Designing a minibinder against a zinc-binding protein from Acetobacterium

The surface our binder covers lies on a zinc-binding protein from Acetobacterium, where the C-terminal helix meets the N-terminal stretch and a nearby loop. It mixes hydrophobic side chains with charged ones. All structures and binding effects described here are computed predictions, not measurements.

The target sequence, possibly one domain of the protein: MILDKIGIISCSGEECLGGTISRLAVRKMMEELKPGMVSTLCLPLFIAGDGGEREFAEKYPTIAVDGCSKCCAKRAIEKYSNKVAGSVDVAEIIGAEIALEKPLSTRNLTTEHMEYVKKTADKTCEIFDEILAKSV

The starting binder, 84 residues long: GRLYERVKISEKNIKEDIKKVYEVVKERYKDYPLFPLFKRKTKELEGSKNSKMAAYILVVMIRKYLGKGKAELDKDGYINVYDN

The two are predicted to dock like this:
């Protein structure tokens, strides 16, 4: 029973700040905090019915990092594959009103936006570590 | 704690490098109550195909079974084993 993979699915929405924060947080996980240890899954492909993405989330622990309380990533994983190994909702971290704000261009994110990314990534990292601690 | 040894798990030699970590830990901590569990779990981990995950799992196991201050994973991917 070797845990070689942990998956993450983020929000794919472009209509709210929380979606942008979720995607940037997962990129920070992939590139900086847990390099080589995170497998990101494609939410649009997952919902479209891709067997590979759905089979991954059935077999391996998968974290949902949602941009708002609609929890689309969590709901998709649990509807089609398995109970999520962890759930992060950007709206719970930064506030529902802030998460639903229309984002500025990704080239114009402020220092405050980047603090939101850090908080979201740190929470995701805590969940990642909890999954590993339970598996050993 | 004082750094005792550093080991990196290479992509090409995962099994051999896991064994190297095991020997470093054995040298210092073989008499700890949960060392037999560490030994068994490390042997199971030799089948890993993900060097970075294996390194992180080793650090988690050392910290969980032997003590929080006994290992960490550094920025360069080395497992630092401490003598505490």
């Amino acid at each position: 029973m070797i845990l070689d993979k942990i998956g993450i699915i983020s929000c794919s929405g472009e209509e709210c700040l929380g979606g942008t924060i979720s995607r940037l947080a997962v990129r920070k996980m992939m590139e900086e905090l847990k390099p080589g240890m995170v497998s990101t899954l494609c939410l649009p492909l997952f919902i479209a019915g891709d067997g590979g993405e759905r089979e991954f989330a059935e077999k391996y622990p998968t974290i949902a990092v949602d941009g708002c309380s609609k929890c689309c990533a969590k709901r998709a994983i649990e509807k089609y594959s398995n109970k999520v190994a962890g759930s992060v909702d950007v709206a719970e971290i930064i506030g529902a009103e802030i998460a639903l704000e229309k984002p500025l261009s990704t080239r114009n994110l402020t220092t405050e936006h980047m603090e939101y990314v850090k908080k979201t990534a740190d929470k995701t990292c805590e969940i990642f570590d909890e999954i590993l601690a339970k598996s050993v | 704690g004082r750094l005792y040894e550093r080991v990196k798990i290479s992509e090409k030699n995962i099994k051999e490098d896991i064994k190297k970590v095991y020997e470093v830990v054995k040298e210092r901590y073989k008499d700890y109550p949960l060392f037999p569990l560490f030994k068994r779990k490390t042997k199971e981990l030799e089948g890993s195909k993900n060097s970075k995950m294996a390194a992180y799992i080793l650090v988690v196991m050392i910290r969980k079974y032997l003590g929080k201050g006994k290992a960490e994973l550094d920025k360069d991917g080395y497992i630092n084993v401490y003598d505490n």

The binder initially meets the target through its third helix and the preceding loop. Mutations are always in the binder, and each mutant is built on the parent sequence, meaning the best design so far.

We begin with L37K, Y56H and L66I. Y56, on helix 3, hydrogen bonds to target K34 and D129 and lies against M37, F128 and L132; neither leucine makes lasting contact. This mutant is predicted to match the parent sequence in binding, so it is set aside. H56 retains only target M37, while binder K52 and V60 gain contact with target M37 and A133, respectively, perhaps compensating.

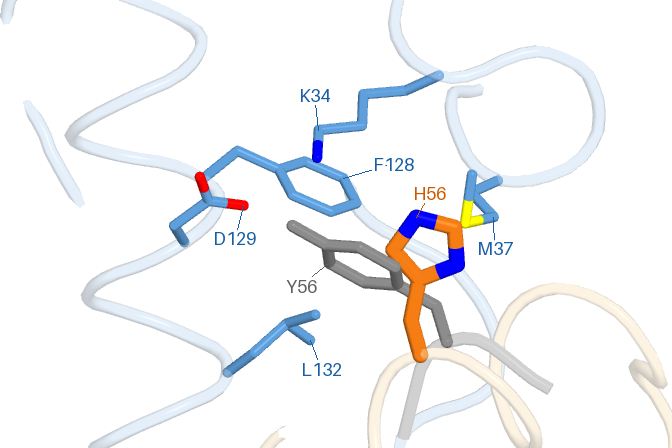
Y56H near target K34, M37, F128, D129 and L132, with the old side chain gray, the new one orange and target residues blue. Here and below, any dashes link polar atoms that lie close in one sampled model; the discussion ignores those that don't recur across predictions.

Next come S48K, M53I and Y56Q. Loop residue S48 hydrogen bonds to target D4, and M53, a turn from Y56, nestles among target D4, K5, I6, M37, F128 and L132. Of the two designs, the better predicted binder is the parent sequence. K48 reaches the target backbone at I2 and L3, and Q56 touches M37 and L132, but I53 keeps only M37. Branched isoleucine may lack methionine's reach.

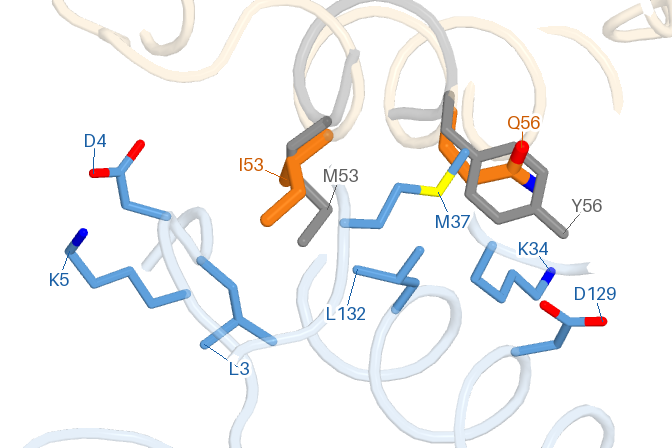
M53I and Y56Q, with target residues including D4, M37 and L132.

Consider N50L, V60F and Y65F. N50 hydrogen bonds to the target backbone at D4 and G36, V60 grazes target A133 and V136, and Y65 rests on V136. With these mutations, binding is expected to be far poorer. No reliable bound arrangement emerges, so lost hydrogen bonds or crowding by F60 are only guesses.

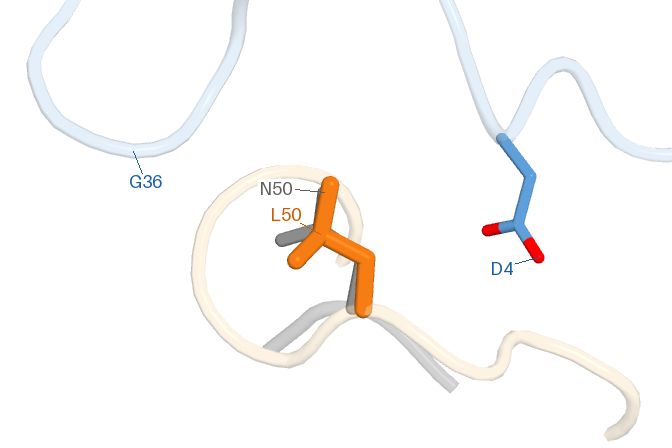
N50L beside target D4 and G36.

Now Y56Q is paired with L66F, replacing the tyrosine that bridges target K34 and D129 and a leucine without steady contact. The modelled complex appears more stable, and this mutant becomes the parent sequence. Q56 gives up the hydrogen bonds but touches target M37 and L132, while V60 settles against target L132 and A133. A smaller residue at 56 may let the helix sit closer, though F66 could contribute indirectly.

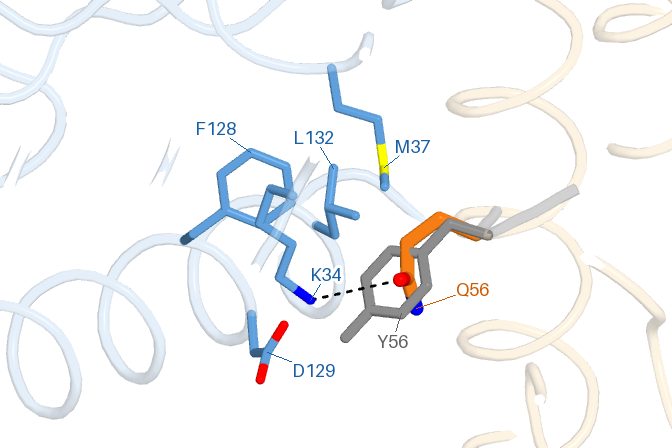
Y56Q among target K34, M37, F128, D129 and L132.

Take I9V, Q56H and V60I together. I9 sits in a loop off the interface, Q56 touches target M37 and L132, and V60 touches target L132 and A133. The mutations make predicted binding stronger, and all are carried forward. H56 hydrogen bonds to target K34 and D129, and I60 keeps valine's partners. A compact polar ring and extra hydrophobic bulk are both plausible gains, but neither is tested alone here.

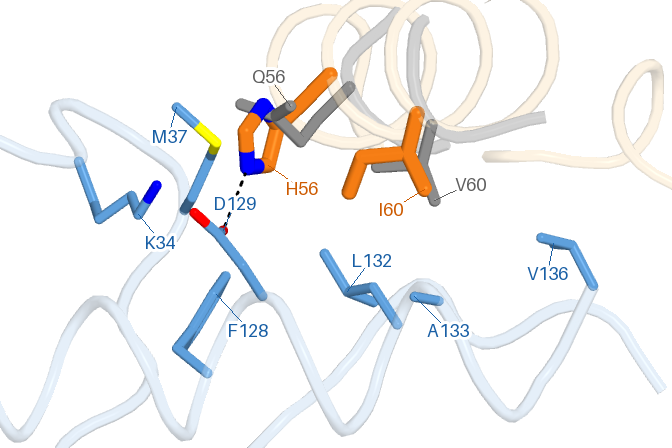
Q56H and V60I, with target residues including K34, D129, L132 and A133.

E44D and I60V each shorten a side chain. E44, on helix 2, brushes target M1 and I2, while I60 lies on target L132 and A133. This mutant is predicted to underperform the parent sequence. D44 still brushes I2 and V60 keeps the same partners, so valine may simply fill the space less well, although E44D could share the blame.

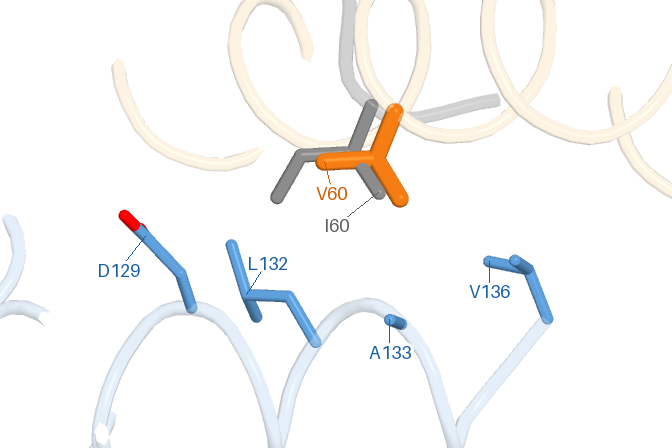
I60V facing target D129, L132, A133 and V136.

R2K and E46L alter a loop residue and a helix 2 residue, neither in steady contact with the target. Between mutant and parent sequence, the prediction favors neither, and the parent stays. The new side chains also remain off the interface, which probably explains the tie.

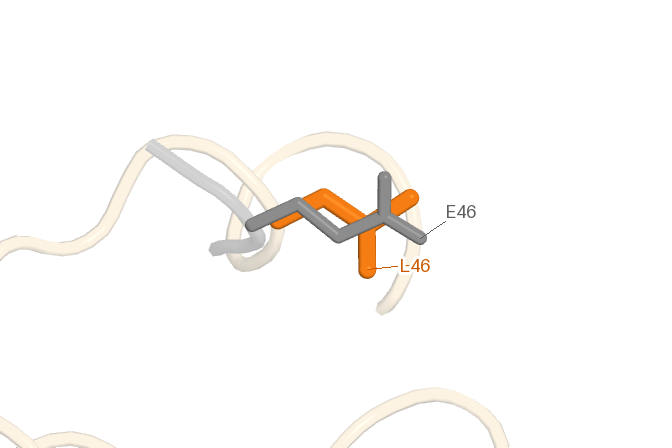
E46L, with no target residue close enough to draw.

K52L changes a helix 3 lysine that only skims target P35, G36 and M37. If it is made, binding is expected to be far poorer. L52 leans on target M37 and H56 gains contact with target K34, so the contacts do not explain the loss. Perhaps this edge position needs a positive charge or a side chain comfortable in water.

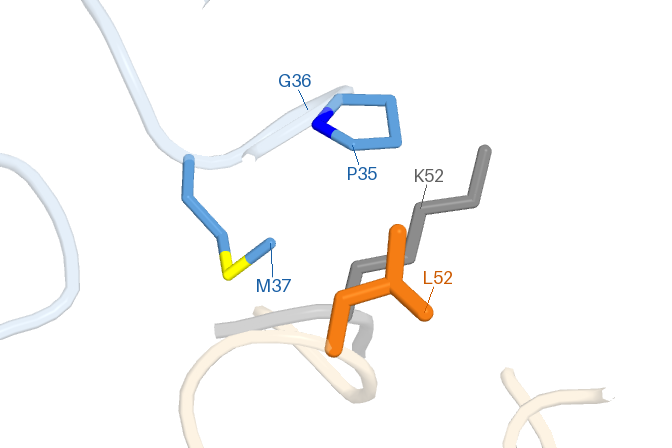
K52L beside target P35, G36 and M37.

In the loop, S48P and N50D replace a serine that now grazes target D4 and an asparagine bonded to the backbone of target G36. The modelled complex appears far less stable than the parent's, and the binder cannot be placed with confidence. Proline may distort the loop, and aspartate may repel D4.

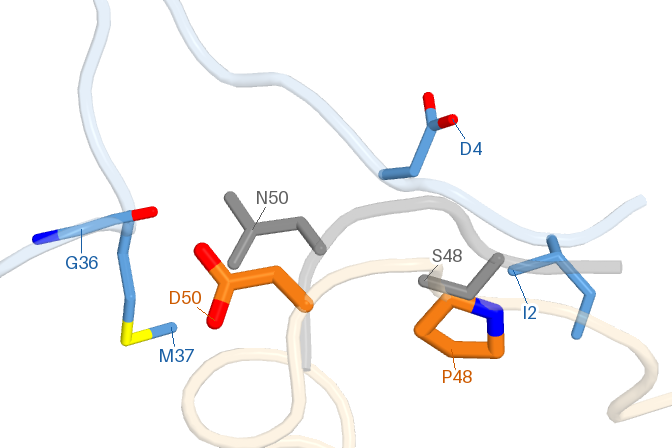
N50D and S48P near target I2, D4, G36 and M37.

Another mutant combines Y32R, S48D and S51T. Of the original residues, only S48 has even a light contact, with target D4. These mutations make predicted binding much weaker. D48 puts a negative charge beside D4, and N50 loses its bond to target G36. Repulsion is a likely cause, though indirect effects of R32 and T51 remain possible.

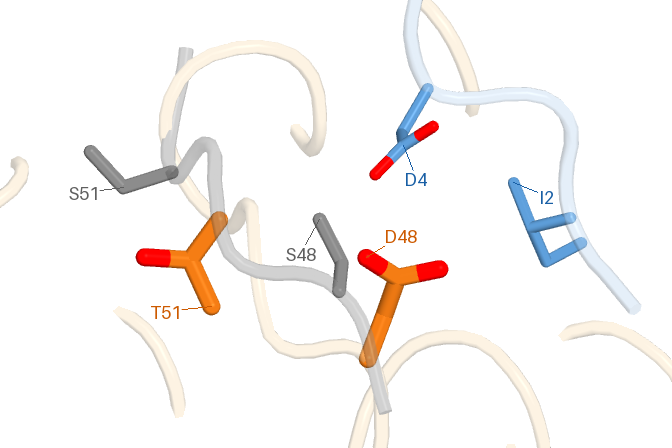
S48D and S51T near target I2 and D4.

Turn to K19L, K52R and I60T. K19, on helix 1, is off the interface, K52 skims the target loop around G36, and I60 covers target L132 and A133. This binder is predicted to underperform the parent sequence. R52 meets target P35 and M37 and T60 keeps isoleucine's partners, but binder I57 loses target L132. Polar threonine may suit that hydrophobic patch poorly.

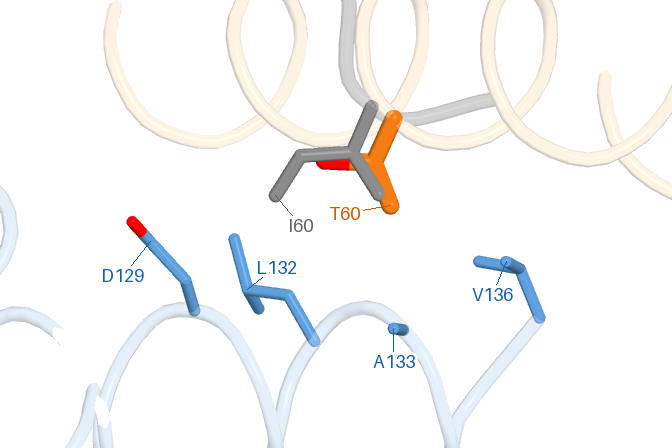
I60T facing target D129, L132, A133 and V136.

K52L, H56P and I57L all fall on helix 3, where K52 skims the target loop, H56 bonds to target K34 and D129, and I57 touches target L132. The better predicted binder is the parent sequence, by far. P56 cannot make histidine's bonds, and binder N50, M53 and Y65 lose target G36, F128 and V136, respectively. Proline probably disturbs the helix, but K52L alone already carries a large penalty.

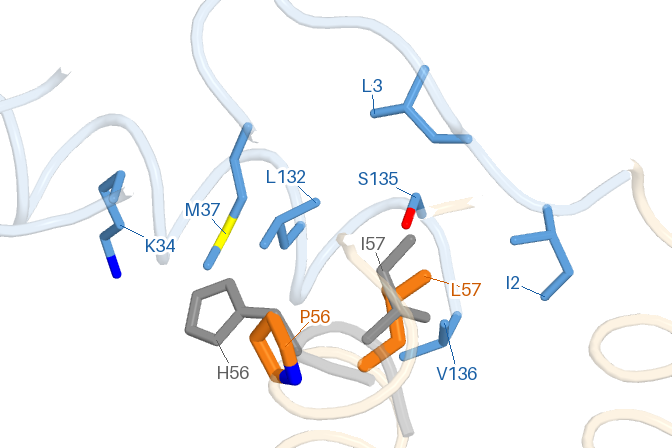
I57L and H56P, with target residues including K34, M37 and L132.

Next are K49H and M61Y. K49 bonds through its backbone to target D4, and M61, on helix 3, rests on target V136. With both mutations, binding is expected to be much poorer. Those contacts survive, but M53 loses target F128 and H56 loses its bond to target K34. The bulky tyrosine may shift the helix, though K49H cannot be excluded.

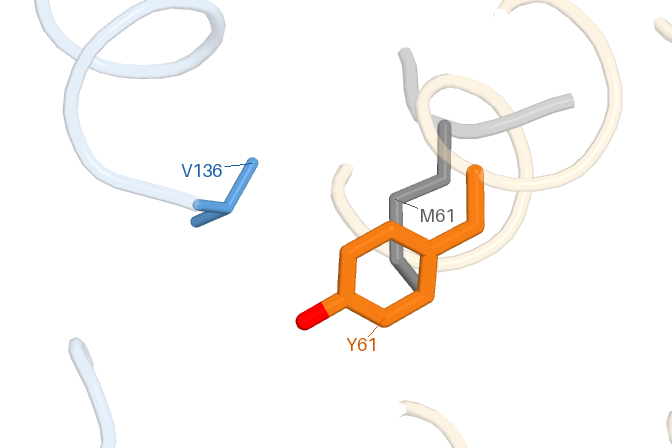
M61Y against target V136.

Now L37K is tried alone, at a helix 2 position with no lasting target contact. The modelled complex appears more stable, and this mutant becomes the parent sequence. K37 only grazes target V136, so contacts explain little; it may be attracted to the carboxylate ending the modelled target chain. Recall that L37K gave no net gain alongside Y56H and L66I: a mutation's effect can be hidden by its company.

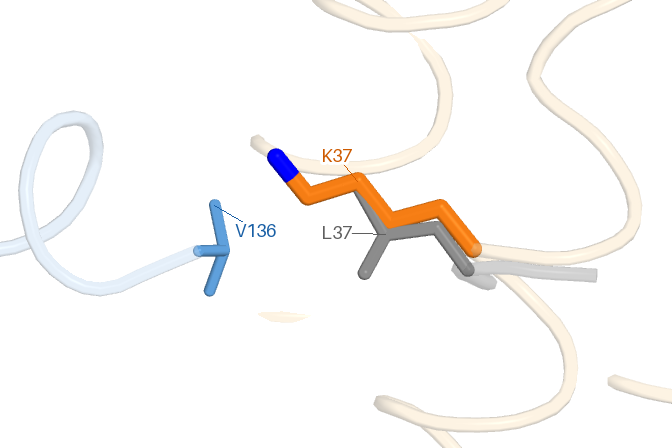
L37K near target V136.

L45V and M53Q replace a helix 2 leucine that brushes target I2 and the methionine lying against target D4, M37, F128 and L132. They make predicted binding much weaker. V45 touches I2, but Q53 loses F128 and L132, and the binder loop loses its hydrogen bonds to target D4 and G36. A polar amide is probably a poor substitute for methionine in this hydrophobic site.

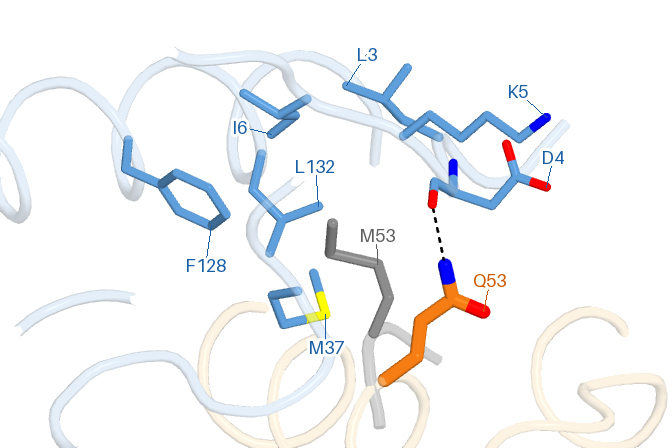
M53Q, with target residues including D4, M37, F128 and L132.

S48A removes a hydroxyl that, in the current parent sequence, hydrogen bonds to target D4. This binder is predicted to match the parent, which is retained. A48 makes no steady contact, and the backbone bond from K49 to D4 also disappears. These bonds seem to be worth little, perhaps because water replaces them easily.

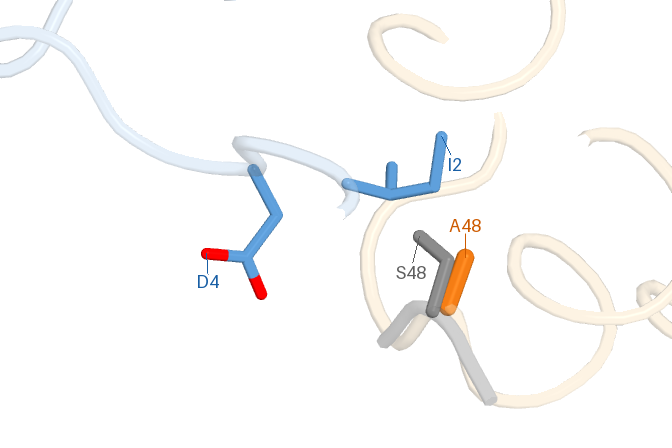
S48A near target I2 and D4.

K52R exchanges the lysine skimming target P35, G36 and M37 for arginine. Neither design is the better predicted binder, so the parent sequence stays. R52 rests against G36. Set beside K52L, this suggests that charge or polarity matters more here than exact shape.

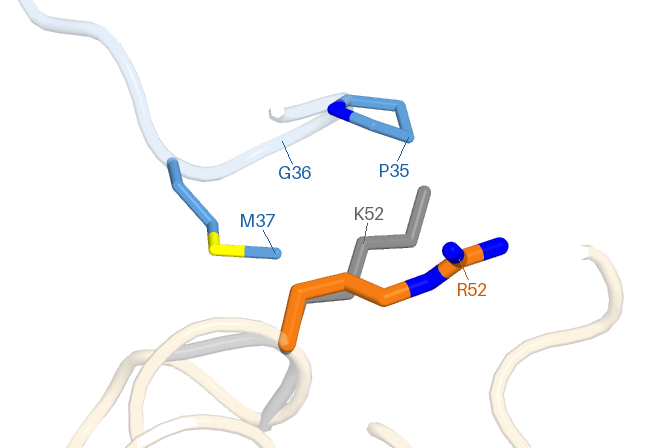
K52R beside target P35, G36 and M37.

Consider E44K, S48T and M53I. E44 brushes target I2, S48 bonds to target D4, and M53 reaches target F128 and L132. If these mutations are made, binding is expected to be far poorer. I53 touches only target D4, K5 and M37, while H56 loses its hydrogen bonds and binder K64 loses its bond to target A133. Losing methionine's reach may loosen the whole helix, although M53I is not isolated.

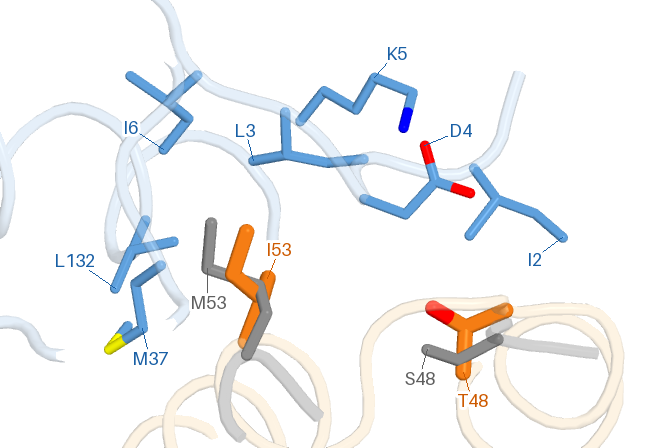
M53I and S48T, with target residues including D4, K5, M37 and L132.

H56A removes the ring that bonds to target K34 and D129 and touches M37 and L132. The modelled complex appears less stable than the parent's. A56 scarcely reaches M37 and L132, and new contacts from binder N50 and M53 to target D4 and K5 do not make up the difference. Histidine probably contributes through both hydrogen bonding and packing.

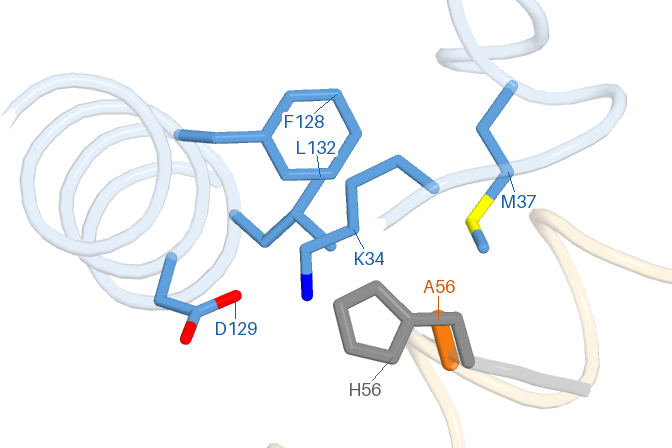
H56A among target K34, M37, F128, D129 and L132.

The best design overall carries I9V, L37K, Y56H, V60I and L66F. It is predicted to bind far better than the starting binder, with a confidently modelled interface.

Its sequence: GRLYERVKVSEKNIKEDIKKVYEVVKERYKDYPLFPKFKRKTKELEGSKNSKMAAHILVIMIRKYFGKGKAELDKDGYINVYDN

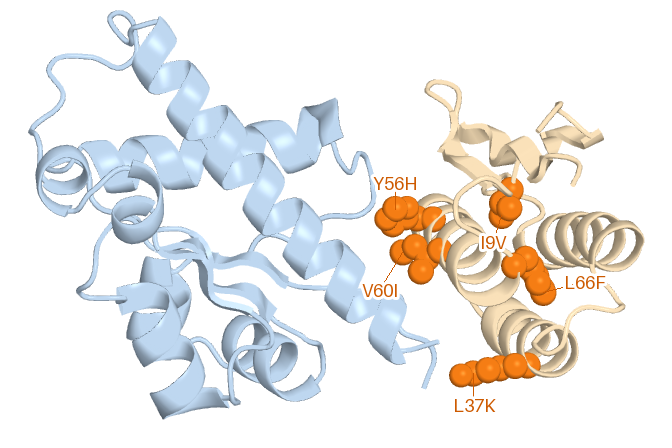
The whole final complex, with the target pale blue, the binder pale orange and side chains that differ from the start as orange spheres.

What does this target want? The predictions favor a helix that lays hydrophobic side chains along the target's C-terminal end. Binder M53 reaches target M37, F128 and L132, and every mutant replacing it fares worse, though always with other mutations present. Binder I57 and I60 cover target L132, with I60 extending to A133. Binder K41, M61 and Y65 gather around target V136, and K64 hydrogen bonds to the nearby target backbone.

Around this core, the predictions favor polar residues: histidine at binder position 56 to bridge target K34 and D129, asparagine at 50 for the backbone of target G36, lysine or arginine at 52, and lysine at 37. Position 48 accepts serine or alanine. They argue directly against leucine at 52 and alanine at 56. Less certainly, because the evidence comes from combined mutations, they disfavor acidic residues near target D4, proline in the binding loop or helix, smaller or polar residues at 60, and tyrosine at 61.